The binder, a nanobody, covers a patch of a restriction endonuclease from a Spirochaetales bacterium; the sequence shown may be one domain of it. The patch combines helical surface with adjoining loop. Leucine, proline and methionine side chains make much of it nonpolar, while glutamate, lysine and arginine supply charge. Structures and outcomes alike are computed by a structure prediction model; no assay has tested any of them.

Target sequence: MNFKADRFVEELYSAYELFLLKNGKADGSDVFLDKLYPLLVPMARARKEYDKQAYAFDVARLFEEKELVLKNGKRFQFGPSRNINKALRILDSTGREHFLATIRFF

Starting binder sequence: QVQLVESGGGLVQAGGSLRLSCAASGITSSGLLVAWYRQDPGKQRALVARILDESFLRYDDSVKGRFTISRDNAKNTVHLQMNSLKPEDTAVYYCNAFDLDTLTAYWGQGTQVTVSS

Predicted starting complex, target first:
Amino acid sequence: MNFKADRFVEELYSAYELFLLKNGKADGSDVFLDKLYPLLVPMARARKEYDKQAYAFDVARLFEEKELVLKNGKRFQFGPSRNINKALRILDSTGREHFLATIRFF
Amino acid sequence: QVQLVESGGGLVQAGGSLRLSCAASGITSSGLLVAWYRQDPGKQRALVARILDESFLRYDDSVKGRFTISRDNAKNTVHLQMNSLKPEDTAVYYCNAFDLDTLTAYWGQGTQVTVSS
Repeated sequence: MNFKADRFVEELYSAYELFLLKNGKADGSDVFLDKLYPLLVPMARARKEYDKQAYAFDVARLFEEKELVLKNGKRFQFGPSRNINKALRILDSTGREHFLATIRFF
Repeated sequence: QVQLVESGGGLVQAGGSLRLSCAASGITSSGLLVAWYRQDPGKQRALVARILDESFLRYDDSVKGRFTISRDNAKNTVHLQMNSLKPEDTAVYYCNAFDLDTLTAYWGQGTQVTVSS
């Protein structure tokens, strides 16, 4: 699982970059996780079904790997939700719920 | 109505070069995320290279330094220059275009690349 997290974070970062570029957002901006999900499907998993639950599991695994550093040296940070309807619900390794709204890479 | 047509595949000796082309019709390619994928028999398609513009280019590690993806907006065409070809590069290559606004993907029919030793 840790092995998969470092590949996932690189894929997620590619989607994040694409979002910033397309939407004219500054480097390091917070981006809603629900906006990145559709961009992941064509970038890494074009032929396999990749539903929201699979995405939530991958994000939960990444959440447990806060010390991961991307190949380019960037780190990441999840942002909390003020609105549960816009947040991705994940379960940590102890079974506790977290509601994550955004991510940024810096 | 949108069509992607690949060309430039064929048989080549190891160490040789090929230039694949993907021509788009029914849509302008300037706003599309365009990629080349390869498919080996019995396997899923795998990313080879991807381009949005000169600020967003990505390559699979196995082709870095050998393959170059480029876009010609005037001709509405994306190219994959394949140098130093190896037998393991043998596959069907597909052009893929992804519209970032509609989240719609388009696929070409594929072009065979065969590299003999």

In the starting model, the binder's second and third CDR loops did most of the work. Phe56 in CDR2 lay against the target's Glu17, Leu18, Leu21 and Met43, and CDR3 added Phe98, Leu100 and Leu103 against other nonpolar parts of the patch. Binder Asp101 formed a salt bridge with target Lys22, and binder Arg58 formed one with target Glu17. Each trial below altered the best design so far, which was replaced only when a variant was predicted to be better.

## Trial 1: Arg50Tyr + Arg58Lys + Leu103Phe

This trial changed two CDR2 positions and one in CDR3, and the calculation rated the variant about equal to the starting design, which was retained. Binder Arg50 had hydrogen-bonded to the backbone of target Pro42 and Met43; Tyr50 lost that bond but still packed against Met43. Lys58 kept the salt bridge with target Glu17, and Phe103 still touched target Pro38. The mostly preserved contacts probably explain the small effect.

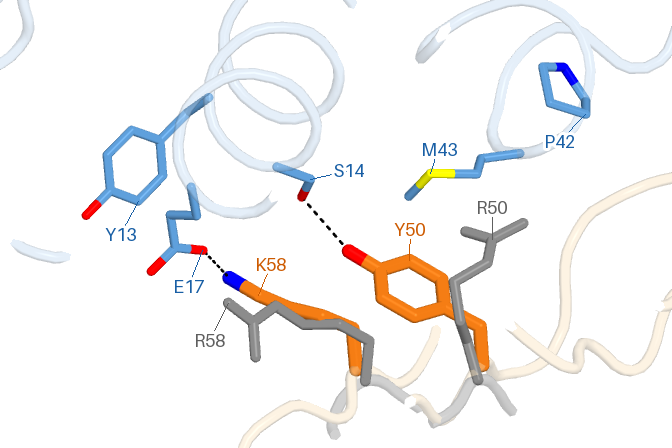
Close-up of Arg50Tyr + Arg58Lys, with the old side chains gray, the new ones orange and target residues, including Glu17, Pro42 and Met43, blue. Each close-up shows one of several predicted models, with close polar atoms joined by dashes; some don't hold up in repeat predictions, and the text doesn't count them.

## Trial 2: Leu33Gln + Arg50Gln + Leu103Ala

The three substitutions, one in each CDR, were together predicted to impair binding severely, so the design did not change. Binder Leu33 had packed on target Leu18, Arg50 had engaged Pro42 and Met43, and Leu103 had covered Pro38. The model could not place the variant with confidence, leaving its new contacts unknown. A likely factor is the loss of nonpolar surface at positions 33 and 103, though the trial cannot divide the blame.

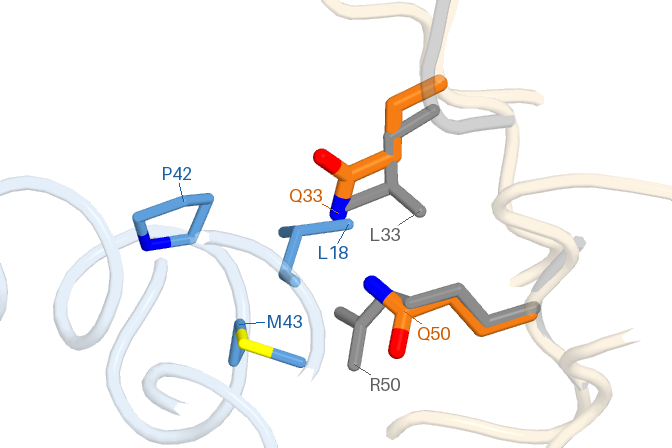
Close-up of Leu33Gln + Arg50Gln, with the variant laid onto the earlier design's pose near target Leu18, Pro42 and Met43.

## Trial 3: Leu52Pro + Asp53Asn + Ser55Gly

This trial altered three neighboring CDR2 positions, and the result was a far poorer predicted binder that was set aside. Leu52 had packed on target Leu21, while Asp53 and Ser55 had only grazed that same residue. No reliable position emerged for the new loop. Proline restricts the backbone and glycine loosens it, so a disturbed loop shape is one plausible cause, but the three effects cannot be separated.

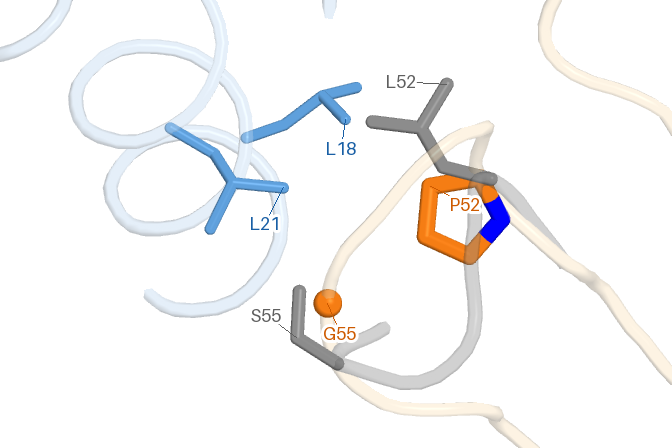
Close-up of Leu52Pro + Ser55Gly, with the variant laid onto the earlier design's pose near target Leu18 and Leu21.

## Trial 4: Leu33Phe

This single CDR1 substitution was disfavored by the calculation, by a plain margin, and Leu33 stayed. In the best design so far, the leucine packed on target Leu18. Phenylalanine is also nonpolar, but it is larger and more rigid, and may have fitted less well there. With the variant's pose uncertain, that remains a guess.

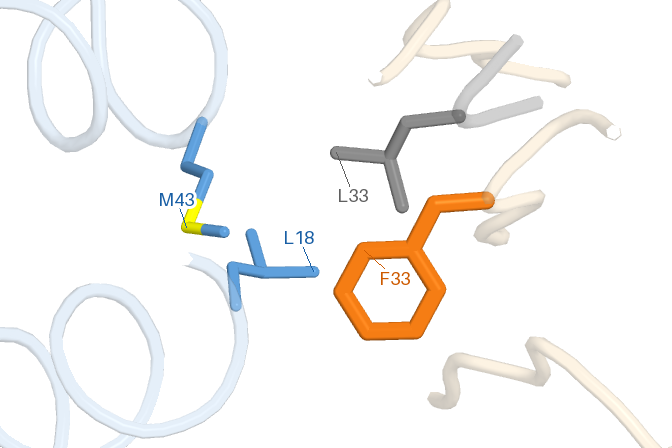
Close-up of Leu33Phe beside target Leu18 and Met43.

## Trial 5: Leu33Met + Leu52Ser + Asp53Pro

One CDR1 and two CDR2 substitutions were combined here, and they were predicted to destabilize the complex strongly; the variant was dropped. The binder's Leu33 and Leu52 had packed on target Leu18 and Leu21 respectively, with Asp53 at the edge of Leu21. The replacements could not be located dependably. Serine offers much less nonpolar surface than leucine, which may have contributed, but the trial does not isolate it.

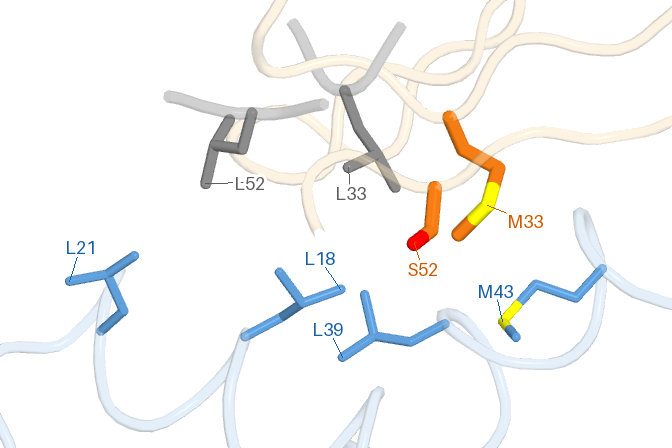
Close-up of Leu33Met + Leu52Ser near target Leu18, Leu21, Leu39 and Met43.

## Trial 6: Asp53Asn + Arg58Lys + Ala105Asp

Two CDR2 substitutions and one in CDR3 together gave a far better predicted binder, which became the best design so far. Ala105 had made no steady contact; Asp105 formed a salt bridge with target Arg45. Binder Tyr37, in the framework, now hydrogen-bonded to Arg45 and packed on it. There were losses too: Lys58 did not keep the bridge to target Glu17, binder Asp61 let go of target Lys71, and Leu33 moved from target Leu18 to Pro42. The new opposite-charge pairing at Arg45 is a reasonable explanation, though the three changes arrived together.

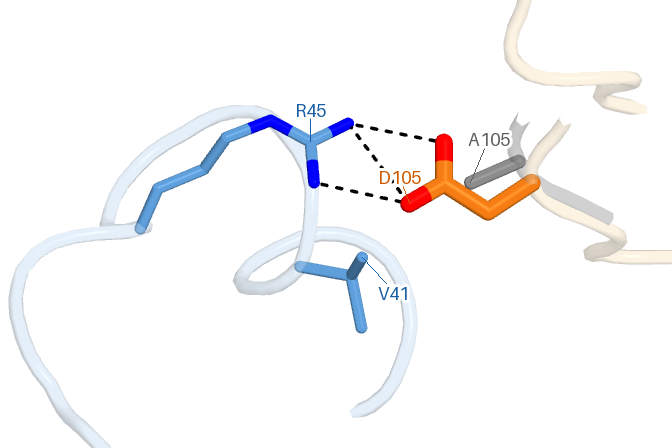
Close-up of Ala105Asp beside target Val41 and Arg45.

## Trial 7: Leu33Phe + Leu100Ser + Leu103Phe

Made in the new best design, this trio was strongly disfavored by the calculation and went no further. Leu33 had been packing on target Pro42, Leu100 on Leu18 and Lys22, and Leu103 on Pro38. The variant had no trustworthy pose. Serine at position 100 would give up nonpolar contact area, a possible contributor alongside the two bulkier phenylalanines.

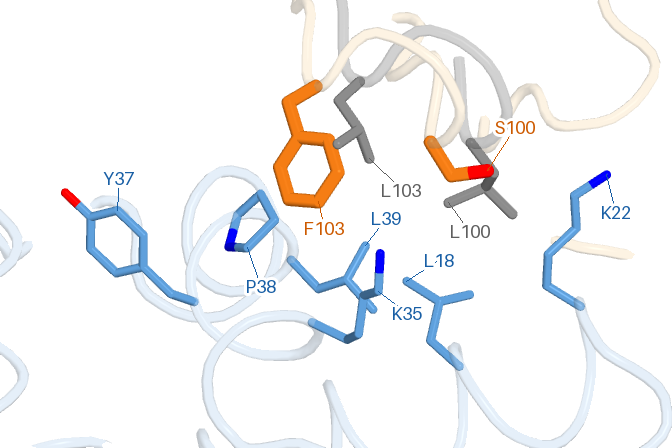
Close-up of Leu100Ser + Leu103Phe, with the variant laid onto the earlier design's pose near target Leu18, Lys22 and Pro38.

## Trial 8: Leu52Met + Asn96Thr + Leu100Phe

With one CDR2 and two CDR3 positions changed, the variant was predicted to bind far less well, and the best design so far stood. Leu52 had packed on target Leu21, Asn96 had hydrogen-bonded to target Arg45, and Leu100 had covered Leu18 and Lys22. The model gave no firm view of what replaced these contacts. Phenylalanine's extra bulk at position 100 may have been hard to accommodate, but either of the other changes could also have mattered.

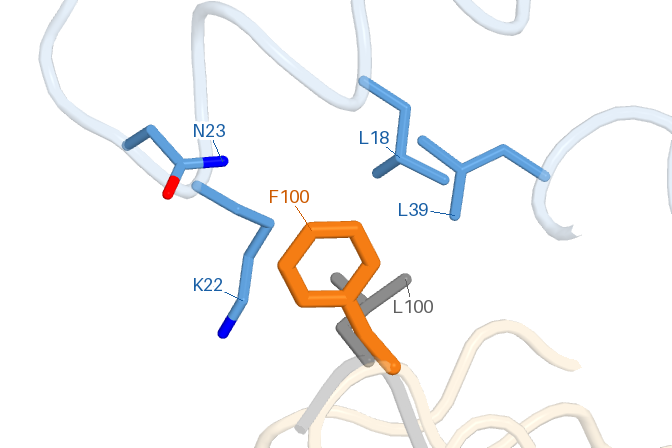
Close-up of Leu100Phe near target Leu18, Lys22, Asn23 and Leu39.

## Trial 9: Asp105Met

This single CDR3 substitution was predicted to impair binding, by a plain margin, and Asp105 was retained. Met105 exchanged the salt bridge with target Arg45 for packing on Val41 and Pro42. Binder Tyr37 also lost its contacts with Arg45, and Gln44 no longer packed on target Lys48. Leu33 returned to target Leu18, Arg50 hydrogen-bonded to the backbone of Pro42, and Lys58 bridged to Glu17. These gains evidently did not compensate, which suggests that a negative charge facing Arg45 was worth more than added nonpolar contact.

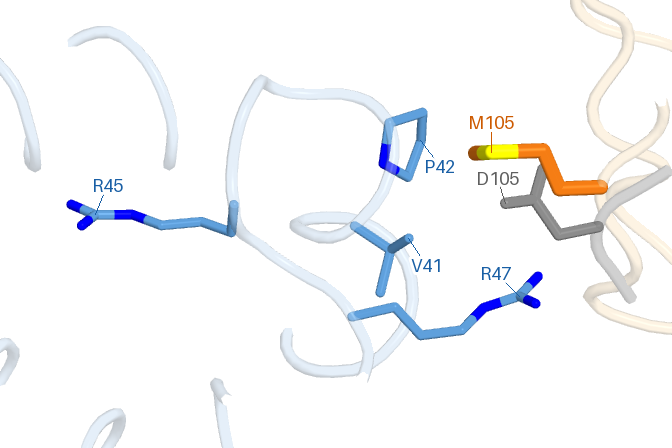
Close-up of Asp105Met near target Val41, Pro42, Arg45 and Arg47.

## Trial 10: Phe56Met

Replacing this CDR2 phenylalanine was predicted to destabilize the complex greatly, and the substitution was rejected. Phe56 had reached four target residues, Glu17, Leu18, Leu21 and Met43. Methionine is nonpolar too, so the loss of the broad aromatic ring is the likelier problem. The variant's own contacts could not be read with confidence.

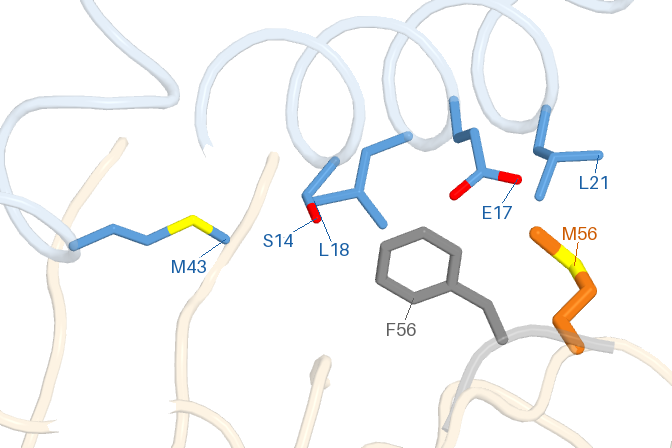
Close-up of Phe56Met near target Ser14, Glu17, Leu18, Leu21 and Met43.

## Trial 11: Asp101Gln

This CDR3 substitution made a much poorer predicted binder, so Asp101 remained. The aspartate had formed a salt bridge with target Lys22, whereas Gln101 made no steady contact. The whole pose shifted: binder Tyr37 lost target Arg45, while Lys58 and Asp61 picked up salt bridges with target Glu17 and Lys71. Glutamine is polar but uncharged, so it could not replace the lost ionic pairing, which probably helped to hold the binder in place.

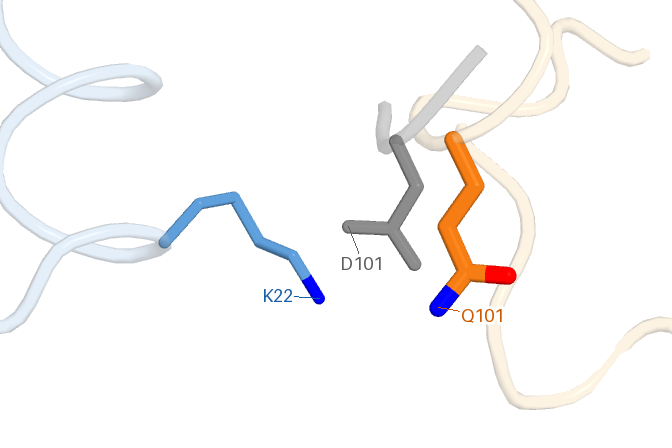
Close-up of Asp101Gln beside target Lys22.

## Trial 12: Asn96Asp + Phe98Pro + Leu100Tyr

Three CDR3 substitutions made together were strongly disfavored by the calculation, and none was adopted. Asn96 had hydrogen-bonded to target Arg45, Phe98 had packed on Val41 and Pro42, and Leu100 on Leu18 and Lys22. The altered loop had no settled placement. Losing the aromatic ring at position 98 may have hurt, but this trial alone cannot show which change mattered most.

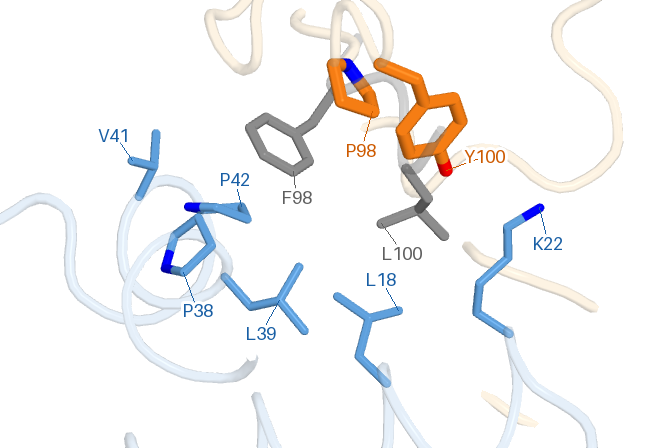
Close-up of Phe98Pro + Leu100Tyr, with the variant laid onto the earlier design's pose near target Leu18, Lys22, Val41 and Pro42.

## Trial 13: Asn53Tyr

The single CDR2 substitution was predicted to impair binding severely, and Asn53 was kept. Asn53 had made no steady contact with the target, so no lost interaction accounts for the result. Tyrosine is much larger, and crowding is possible, but the uncertain pose could not confirm it.

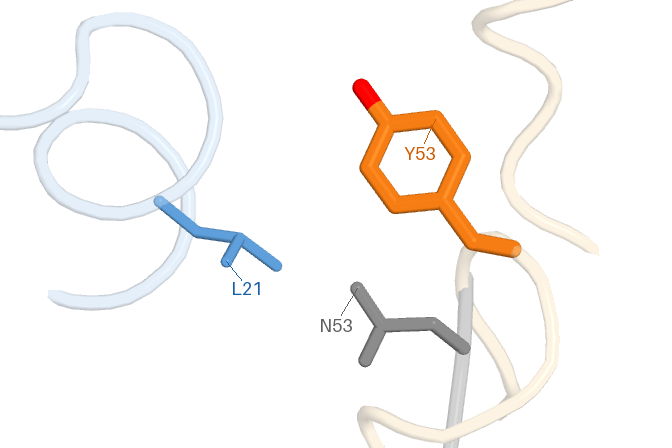
Close-up of Asn53Tyr beside target Leu21.

## Trial 14: Leu52Val + Leu103Met + Asp105Ser

This combination of one CDR2 and two CDR3 substitutions was a far poorer predicted binder and was discarded. It removed Leu52 from target Leu21, Leu103 from Pro38 and Asp105 from its salt bridge with Arg45. Where the new side chains would sit was unclear. Serine carries no charge to pair with Arg45, a plausible part of the loss but not a proven one.

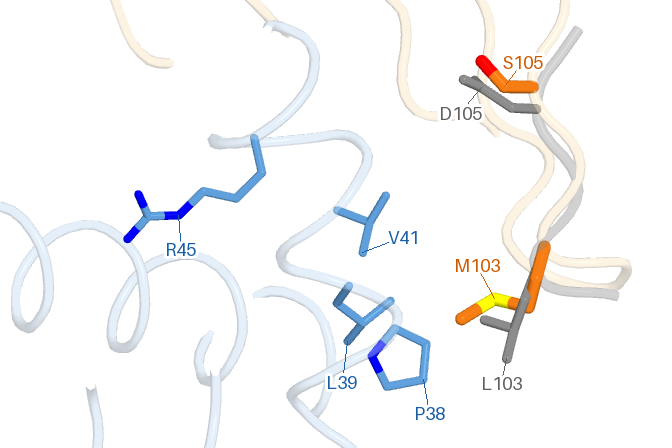
Close-up of Leu103Met + Asp105Ser near target Pro38, Leu39, Val41 and Arg45.

## Trial 15: Leu100Tyr

On its own, this CDR3 substitution was predicted to destabilize the complex by a large margin, and the leucine stayed. Leu100 had packed on target Leu18 and Lys22. Tyrosine is bulkier and carries a polar hydroxyl, either of which may suit this site poorly. The model did not settle on a pose that could decide between them.

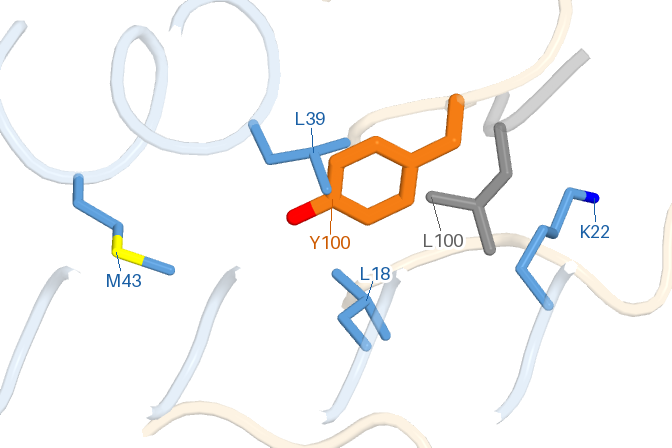
Close-up of Leu100Tyr near target Leu18, Lys22, Leu39 and Met43.

## Trial 16: Leu52Tyr

This CDR2 substitution was favored by the calculation, by a plain margin, and became part of the best design so far. Leu52 had packed on target Leu21 alone; Tyr52 touched Leu18, Leu21 and Lys22. Binder Arg50 also hydrogen-bonded to the backbone of Pro42, and Phe56 added contact with Ser14. The larger aromatic side chain probably helped by covering more of the target.

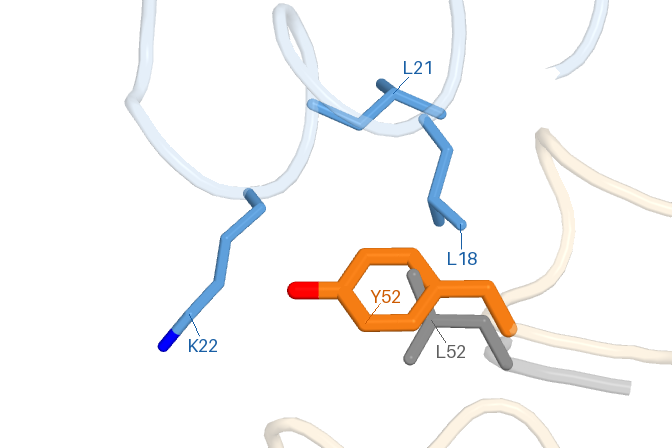
Close-up of Leu52Tyr near target Leu18, Leu21 and Lys22.

## Trial 17: Gly31Asn + Leu32Ala + Leu57Ile

Two CDR1 substitutions and one in CDR2 were together predicted to improve binding plainly, and all three were carried forward. The contacts do not explain why. Position 31 grazed target Lys22 before and after, positions 32 and 57 made no steady contact in either design, and Phe56 even lost its touch on Ser14.

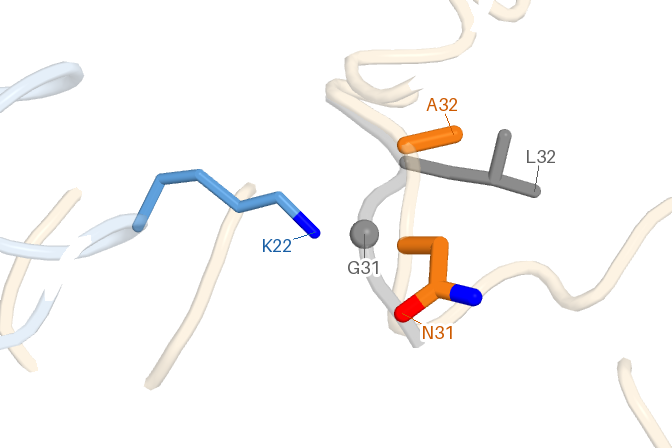
Close-up of Gly31Asn + Leu32Ala beside target Lys22.

## The final design

The variant from Trial 17 was the overall best, and was predicted to bind far better than the starting design. It combined Gly31Asn + Leu32Ala + Leu52Tyr + Asp53Asn + Leu57Ile + Arg58Lys + Ala105Asp.

Final binder sequence: QVQLVESGGGLVQAGGSLRLSCAASGITSSNALVAWYRQDPGKQRALVARIYNESFIKYDDSVKGRFTISRDNAKNTVHLQMNSLKPEDTAVYYCNAFDLDTLTDYWGQGTQVTVSS

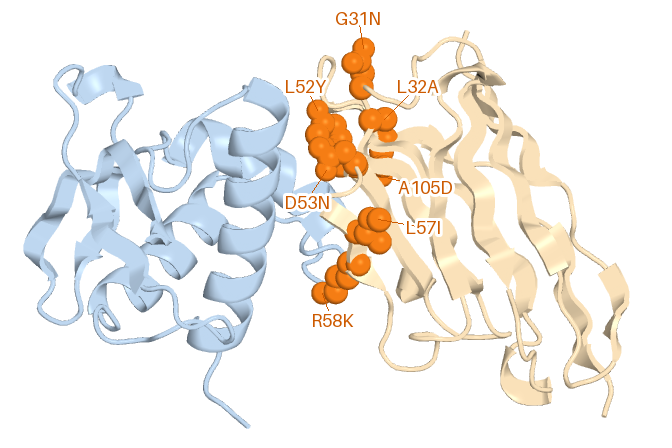
The whole final complex, with the target pale blue, the binder pale orange and the side chains that differ from the start shown as orange spheres.

## What this target wants from a binder

The predictions favor a nonpolar CDR2 and CDR3 surface flanked by well-placed negative charge. Against target Leu18, Leu21 and Lys22, they favor tyrosine at binder position 52 over leucine, phenylalanine at 56 over methionine, and leucine at 100 over tyrosine. Aromatic bulk is therefore not welcome everywhere. Leucine at 33 was preferred to phenylalanine.

For charge, they favor aspartate at 101, facing target Lys22, over glutamine, and aspartate at 105, facing Arg45, over methionine. The salt bridge from position 58 to Glu17 seems less essential, since the final design lacks it.

Other lessons are less certain. Asn96, Phe98 and Leu103 contact the target in the final model, but were only changed alongside other residues; Leu103Phe appeared in both a neutral and a failed combination. Tyrosine at 53 is best avoided, even though asparagine there makes no steady contact. The benefit of the changes at 31, 32 and 57 belongs, for now, to the group.